The target is a CopG family transcriptional regulator from Chloroflexota.

Target sequence: MAESGFAAIQRSQIEITIGELLLSSDYYMRESIVERLRHMIAHADPSLDISKLSEAAREELVEVGLLPEQ

Starting nanobody, numbered sequentially along the chain: QVQLQESGGGLVQAGGSLRLSCTASGRTSSIKVVGWFRQAPGKDREFVAAIAVRIDYSDNAGSVKGRFTISRDNAKNTVYLQMNSLKPEDTAVYYCAAATRSEGRFSEDYLYWGQGTQVTVSS

Predicted starting complex, target first:
């Protein structure tokens, strides 16, 4: 299945949200951002291609438990 | 493990511009965040800007928003702070700092620090 333009926008928004997480120091803010990421992934368009996320983004998602380790 | 070297400081007239550079060497692949801090005489060190270097996402202190831009060139292991519309109150020693974990506005969260570069803005 080819990734739709809508899914590509969602993937870009996930990248940005991970950037926000990386610059956050506050425990409650970090927890809120992680929950937002969880929701975004759970409701993502089925065509969203996780392999097109940057390696840095995938590593952070693994670290917070939102992607499985390889 | 990581060494940081600032450059680009100097004397400039109010309203002028400077670009600071922070070049990293050593185990640079472990760096997740680079931040700029500044310290004026008799004041506490304060946050200026930070960038998540692998995602290219940045944050600026309110006092410099719109005037300063942080950016990166990962091929050169260098982070830049472009400072425009400089004011006398921007006069300080500017430090770059690096973190290997998620860090933001607090200086105590940064593990590696440069030696600092003086910026002096005359009226």
């Amino acid at each position: 299945m080819a990734e739709s333009g809508f899914a590509a926008i969602q993937r870009s928004q996930i990248e940005i949200t991970i950037g926000e997480l990386l610059l956050s120091s506050d425990y409650y803010m970090r927890e809120s951002i992680v929950e937002r990421l969880r929701h975004m992934i759970a409701h993502a368009d089925p065509s969203l291609d996780i392999s097109k996320l940057s390696e840095a983004a995938r590593e952070e998602l693994v670290e917070v438990g939102l992607l499985p380790e390889q | 493990q990581v060494q940081l070297q600032e450059s680009g400081g100097g004397l400039v007239q109010a309203g002028g511009s400077l670009r600071l550079s922070c070049t990293a060497s050593g185990r640079t692949s472990s760096i997740k965040v680079v931040g700029w801090f500044r310290q004026a005489p008799g004041k506490d060190r304060e946050f200026v800007a930070a960038i998540a270097v692998r995602i290219d996402y940045s944050d600026n202190a309110g006092s410099v928003k719109g005037r300063f831009t942080i950016s990166r060139d990962n091929a050169k292991n260098t982070v830049y702070l472009q400072m425009n519309s400089l004011k006398p109150e921007d006069t300080a020693v500017y430090y770059c700092a690096a973190a290997t974990r998620s860090e933001g506005r607090f200086s105590e969260d940064y593990l590696y620090w440069g030696q600092g570069t003086q910026v002096t803005v005359s009226s």

Every structure and binding outcome here comes from computation, and none has been measured.

What do the nanobody changes S102P, E103D and G104R do to predicted affinity? They reduce it. In the starting design, S102 in CDR3 lies against target L22 and hydrogen-bonds to target R30, while E103 makes a backbone-to-backbone hydrogen bond with L22. G104 only grazes the target. The variant cannot be placed reliably. Proline may distort this stretch of backbone, but the three effects cannot be separated.

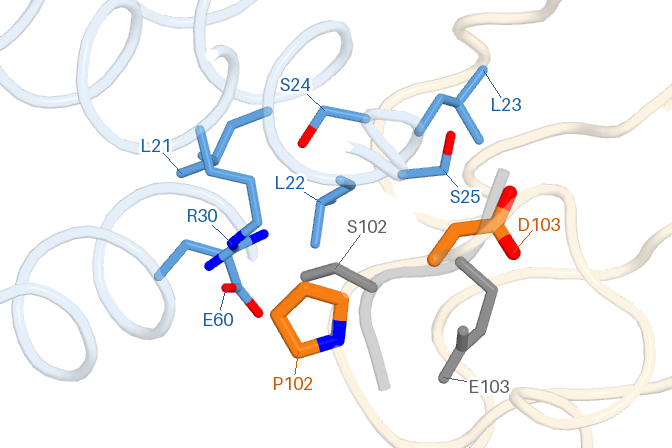
S102P and E103D near target L22 and R30, with old side chains in gray, new ones in orange and target residues in blue. The close-ups each come from a single predicted structure, whose polar contacts are dashed; the text counts only contacts that most of the models share.

What impact do Y57N, S102F and D109S have on binding strength? It is predicted to decrease. Y57 in CDR2 originally covers I16, G19, E20 and L23 on a target helix, whereas D109 in CDR3 hardly reaches target S25. No dependable complex emerges. Asparagine is too small to replace a broad aromatic ring, a plausible cause, though it is not tested alone.

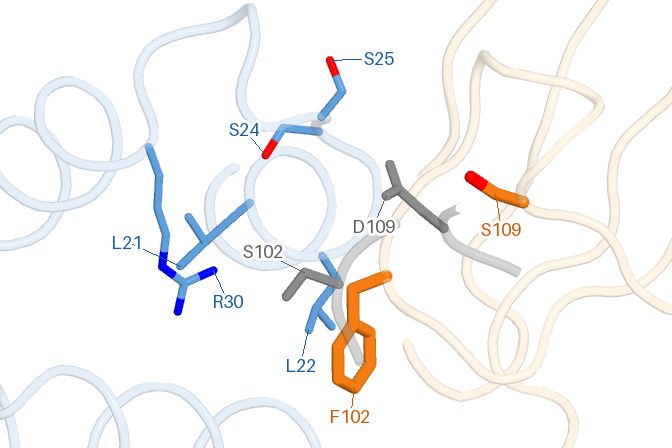
S102F and D109S near target L22, S25 and R30.

Does A52I help, hurt or make no difference? It hurts predicted binding. The methyl group of A52 in CDR2 nestles against target L22 and L23, and with isoleucine the binding position becomes uncertain. Both residues are hydrophobic, so the likely problem is lack of room for a larger, branched side chain.

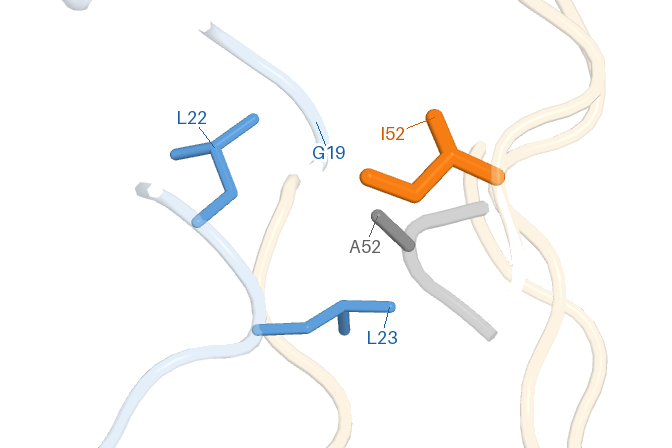
A52I beside target G19, L22 and L23.

In which direction do R54H and G104R push predicted binding? It stays about level, and neither change is kept. R54 in CDR2 rests on target A56 and forms a salt bridge with E59; histidine loses the bridge and only brushes the target. R104 makes little contact. Binder A52 and S102 lose their packing, while I55 gains target I18 and R101 pairs with target E63, so gains may offset losses.

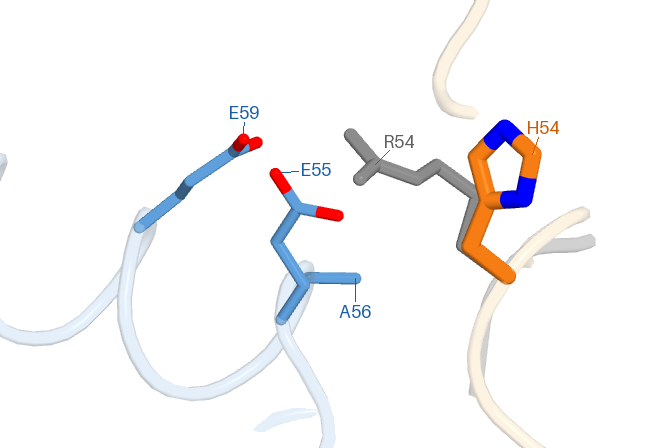
R54H near target E55, A56 and E59.

Does the variant with R54M, Y57F and S102K retain more or less affinity than the best design so far? Less, by prediction. Methionine cannot pair with target E59, phenylalanine drops the hydroxyl of the tyrosine lying on the helix, and lysine replaces the hydrogen-bond partner of target R30. With no trustworthy structure for the variant, the cause stays open.

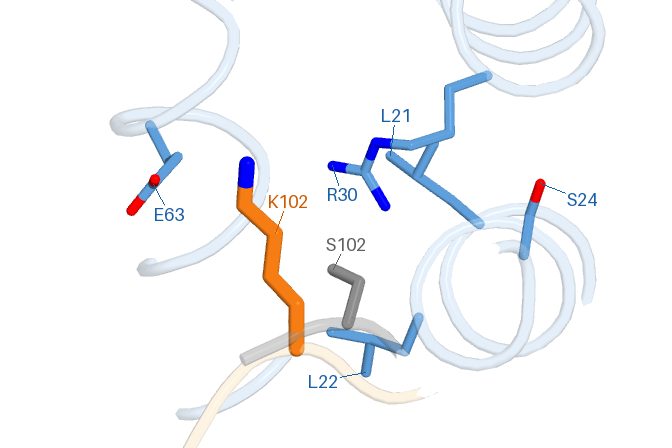
S102K near target L22, S24 and R30.

Would you tell a colleague to expect stronger or poorer binding from A52K, R54M and S102N? Poorer binding is predicted, with no settled arrangement of the complex. Lysine puts a long, charged side chain where alanine meets target L22 and L23. That fits the crowding inferred from A52I, although the variant also alters the contacts with target E59 and R30.

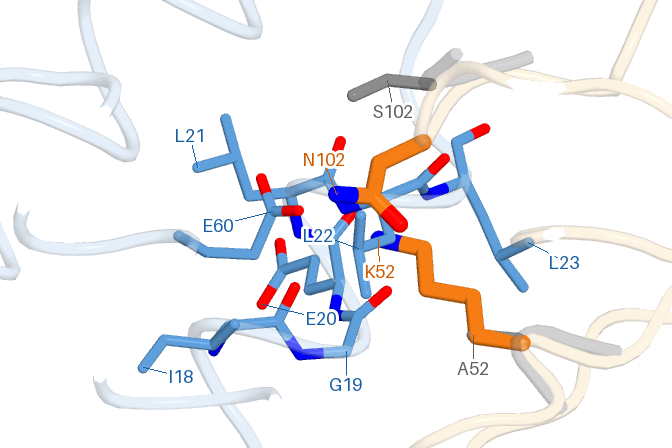
S102N and A52K near target L22 and L23, with the variant laid onto the earlier design's pose.

What do I55N, S102G and F106Y do to predicted affinity? They reduce it. I55 in CDR2 sits against target A56 and A57, S102 bonds to target R30, and F106 in CDR3 leans on target S25. The variant finds no convincing fit. Polar asparagine seems poorly suited to two alanines, but the other changes may contribute.

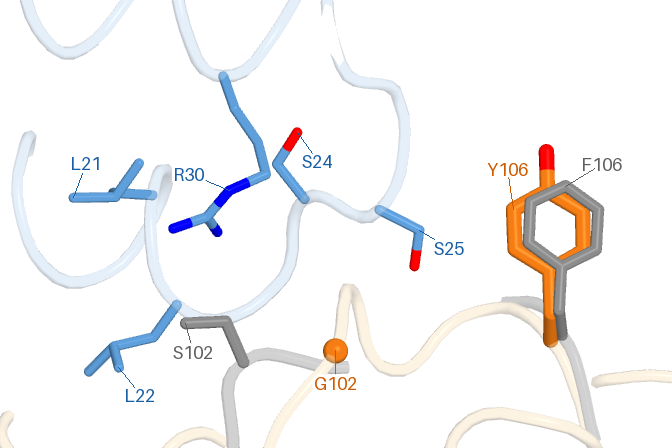
S102G and F106Y near target L22, S25 and R30, with the variant laid onto the earlier design's pose.

What is the impact of I51Y on binding strength? It is predicted to be essentially unaffected, and the change is not kept. Either residue at this CDR2 position merely skims target L23, which probably explains the tolerance. Binder A50 gains contact with L23 and I55 with target I18, without a clear benefit.

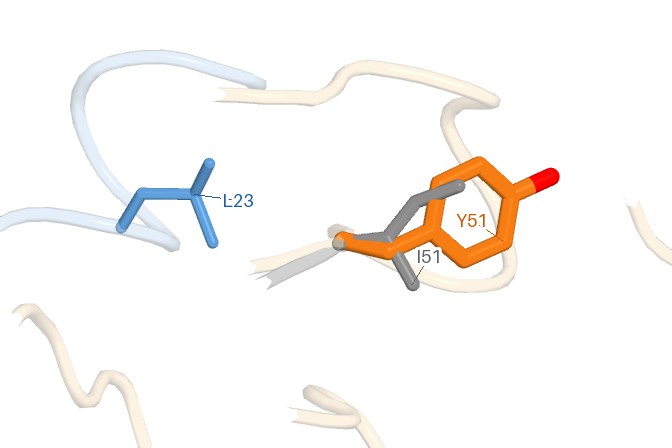
I51Y near target L23.

Are K32Y, S102R and G104R together helpful, harmful or neutral? Harmful to predicted binding. K32 in CDR1 forms salt bridges with target E60 and E63, which tyrosine cannot reproduce, and the other changes add two arginines to CDR3. The complex is no longer modelled reliably. Losing the charge pairing is a reasonable suspect, but it is not isolated.

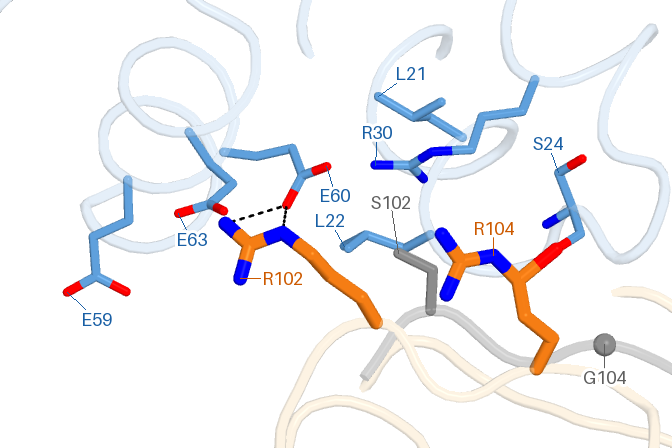
S102R and G104R near target L22, R30, E60 and E63.

Which way does S102G move predicted binding? Hardly at all, so serine stays. Glycine gives up the hydrogen bond to target R30 and keeps only a faint touch on L22. That bond therefore seems dispensable, which points toward I55N or F106Y, or the combination, as the trouble in the earlier variant containing S102G.

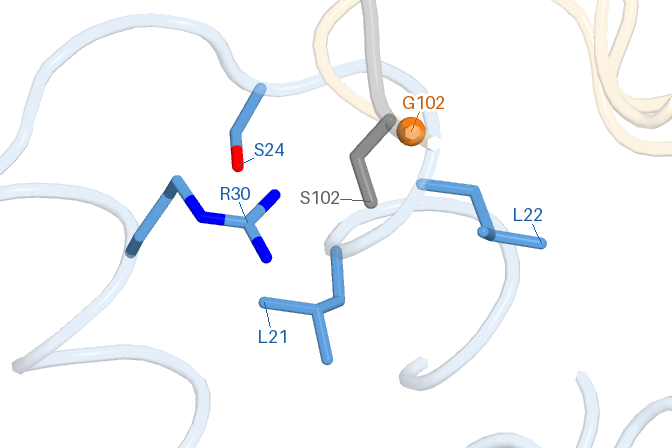
S102G near target L22 and R30.

Does the A99S variant hold more or less affinity than the best design so far? Far more, by prediction, and the change is carried forward. Neither alanine nor serine at this CDR3 position touches the target consistently, and binder F106 actually loses contact with target S25. The contacts do not explain the gain. The hydroxyl might help shape the loop, but that is conjecture.

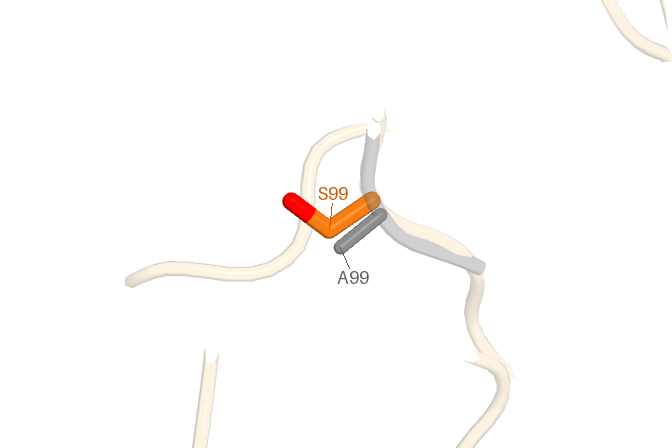
A99S, with no target residue close enough to be drawn.

If a colleague asks about adding K32M and V33T, is stronger or poorer binding expected? Far poorer, and the variant has no credible predicted placement. In the best design so far, K32 lies against target L22 and pairs with E60 and E63, while V33 meets target L23. Methionine removes the charge, and threonine brings a hydroxyl to a hydrophobic contact. Either or both could be responsible.

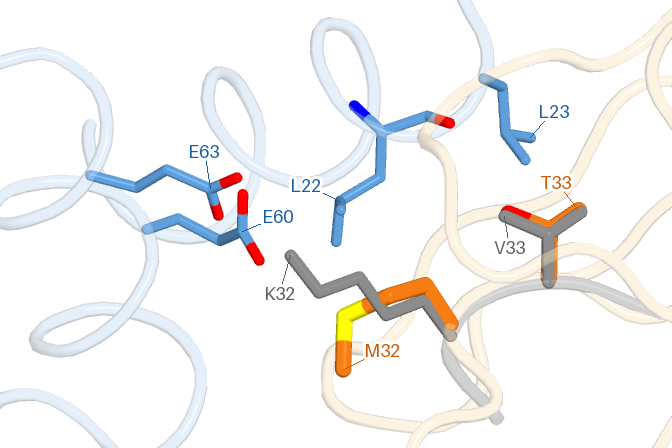
K32M and V33T near target L22, L23, E60 and E63, with the variant laid onto the earlier design's pose.

What do S102F and E103A do to predicted affinity? They raise it, and both are kept. F102 trades the hydrogen bond to target R30 for packing across L21, L22 and R30. A103 preserves the backbone bond to L22, which needs no glutamate side chain. Binder V33 also reaches L22, and F106 returns to target S25. Broader packing or removal of the negative charge could account for the gain.

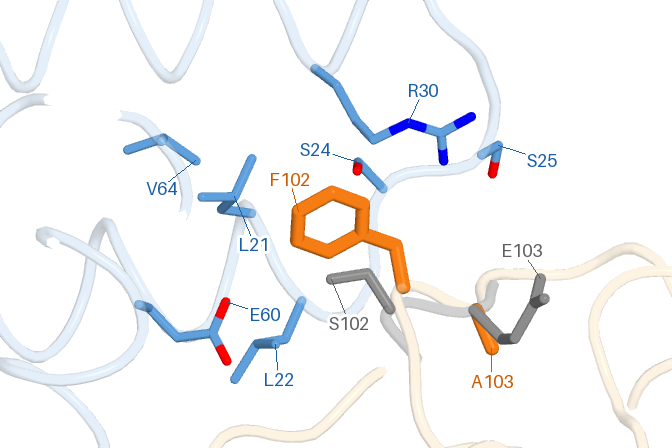
S102F and E103A near target L21, L22 and R30.

What impact do I51T, A103S and F106L have on binding strength? Little is predicted, and none is kept. T51 still only grazes target L23, S103 maintains the backbone bond to L22, and L106 takes over the contact with S25. Elsewhere, binder F102 adds contacts with target R30 and V64, A52 loses both leucines, and I55 exchanges target G19 for L22. These shifts appear to balance.

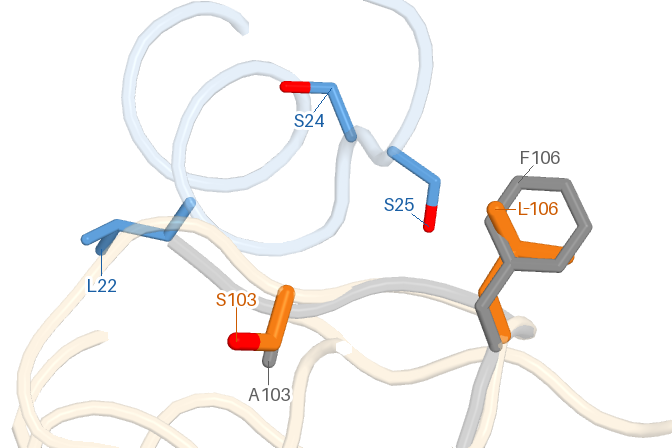
A103S and F106L near target L22, S24 and S25.

Do R54H, F102R and F106S help, hurt or leave binding alone? They help in the prediction, and all three are carried forward. H54 stays on target A56 without the salt bridge to E59. R102 lies along target L22 and R30, despite bringing two positive charges close together, and binder K32 loses its contact with L22. S106 leaves target S25, which now hydrogen-bonds to binder D109. The smaller side chain may make way for that bond, but no single change can be credited.

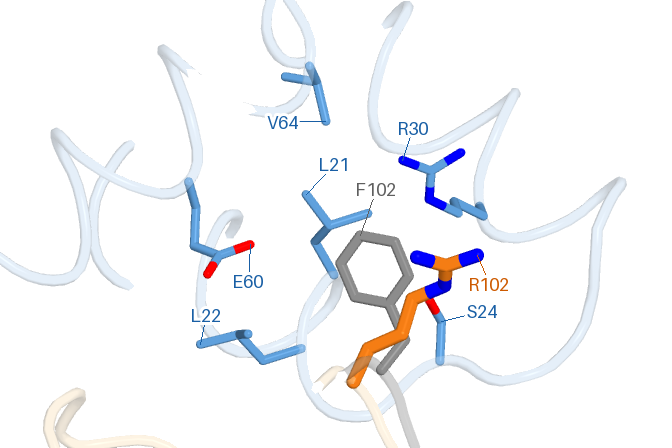
F102R near target L21, L22 and R30.

In which direction does the reversal R102F push predicted binding? It stays about the same, so arginine remains. Phenylalanine regains target L21 and removes the like-charge pairing with R30, yet brings no clear advantage. Both side chains seem able to cover L22 and R30, suggesting that the preceding gain came from R54H, F106S or both.

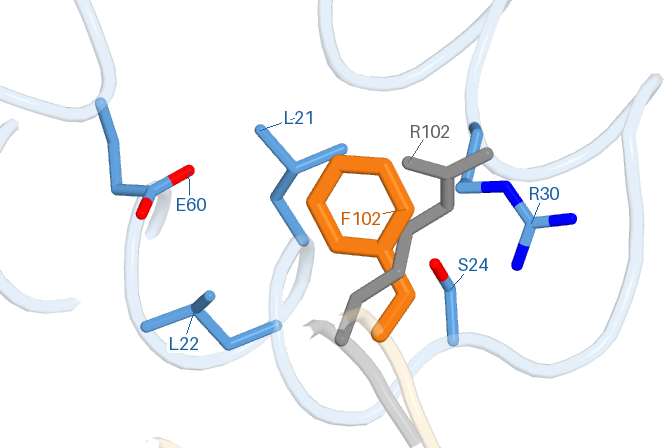
R102F near target L21, L22 and R30.

Does the variant with H54R, R102S and G104R retain more or less affinity than the best design so far? Less is predicted, and it is set aside. R54 restores the salt bridge to target E59, S102 hydrogen-bonds to target R30 and the S24 backbone, and R104 settles against target L23 and S24. Binder V33 loses target L22. The contacts do not readily explain the decline, and extra polar bonds evidently do not guarantee a better prediction.

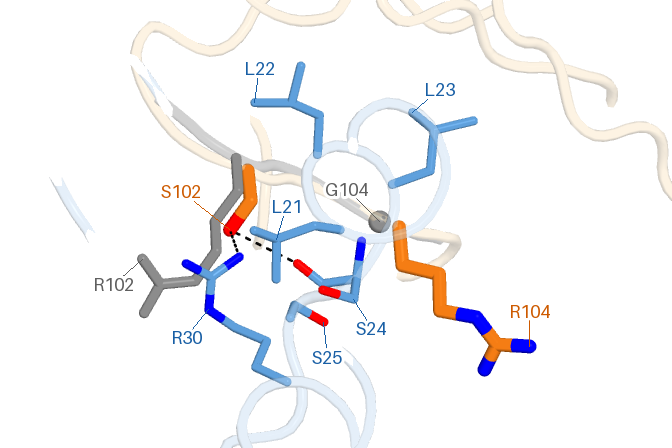
R102S and G104R near target L22, L23, S24 and R30.

The best design overall carries R54H, A99S, S102R, E103A and F106S. It has a confidently modelled interface and is predicted to bind far better than the start.

Final sequence: QVQLQESGGGLVQAGGSLRLSCTASGRTSSIKVVGWFRQAPGKDREFVAAIAVHIDYSDNAGSVKGRFTISRDNAKNTVYLQMNSLKPEDTAVYYCAASTRRAGRSSEDYLYWGQGTQVTVSS

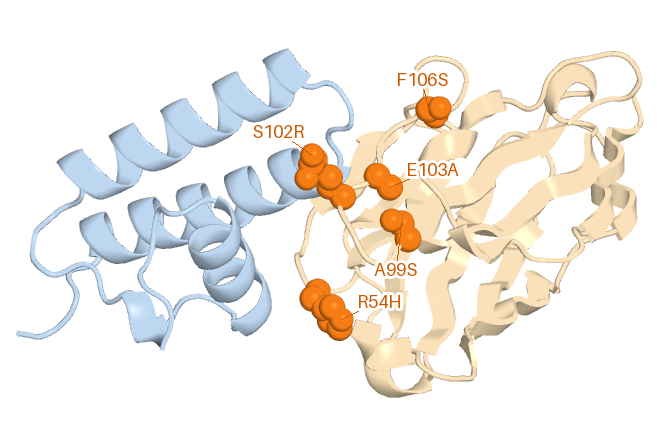
The final complex, with the target in pale blue, the binder in pale orange and side chains that differ from the start as orange spheres.

The predictions favor close hydrophobic packing around target L22 and L23, supplied by binder V33 and a small alanine at 52. They also favor keeping Y57 across target I16, G19, E20 and L23, I55 against target I18, G19, A56 and A57, and positively charged K32 beside target E60. Apart from A52, the evidence for these residues comes from their contacts and from combined changes.

In CDR3, serine at 99 gives a large predicted gain without steady target contact. Arginine or phenylalanine at 102 covers target L22 and R30, and alanine or serine at 103 suffices for the backbone bond to L22. Histidine at 54 and serine at 106 are favored as a pair, with binder D109 bonding to target S25. The predictions argue against bulk at 52, and more tentatively against removing the charge at 32, making 33 or 55 polar, or replacing Y57. They give no reason to pursue a salt bridge to target E59 or an arginine at binder position 104.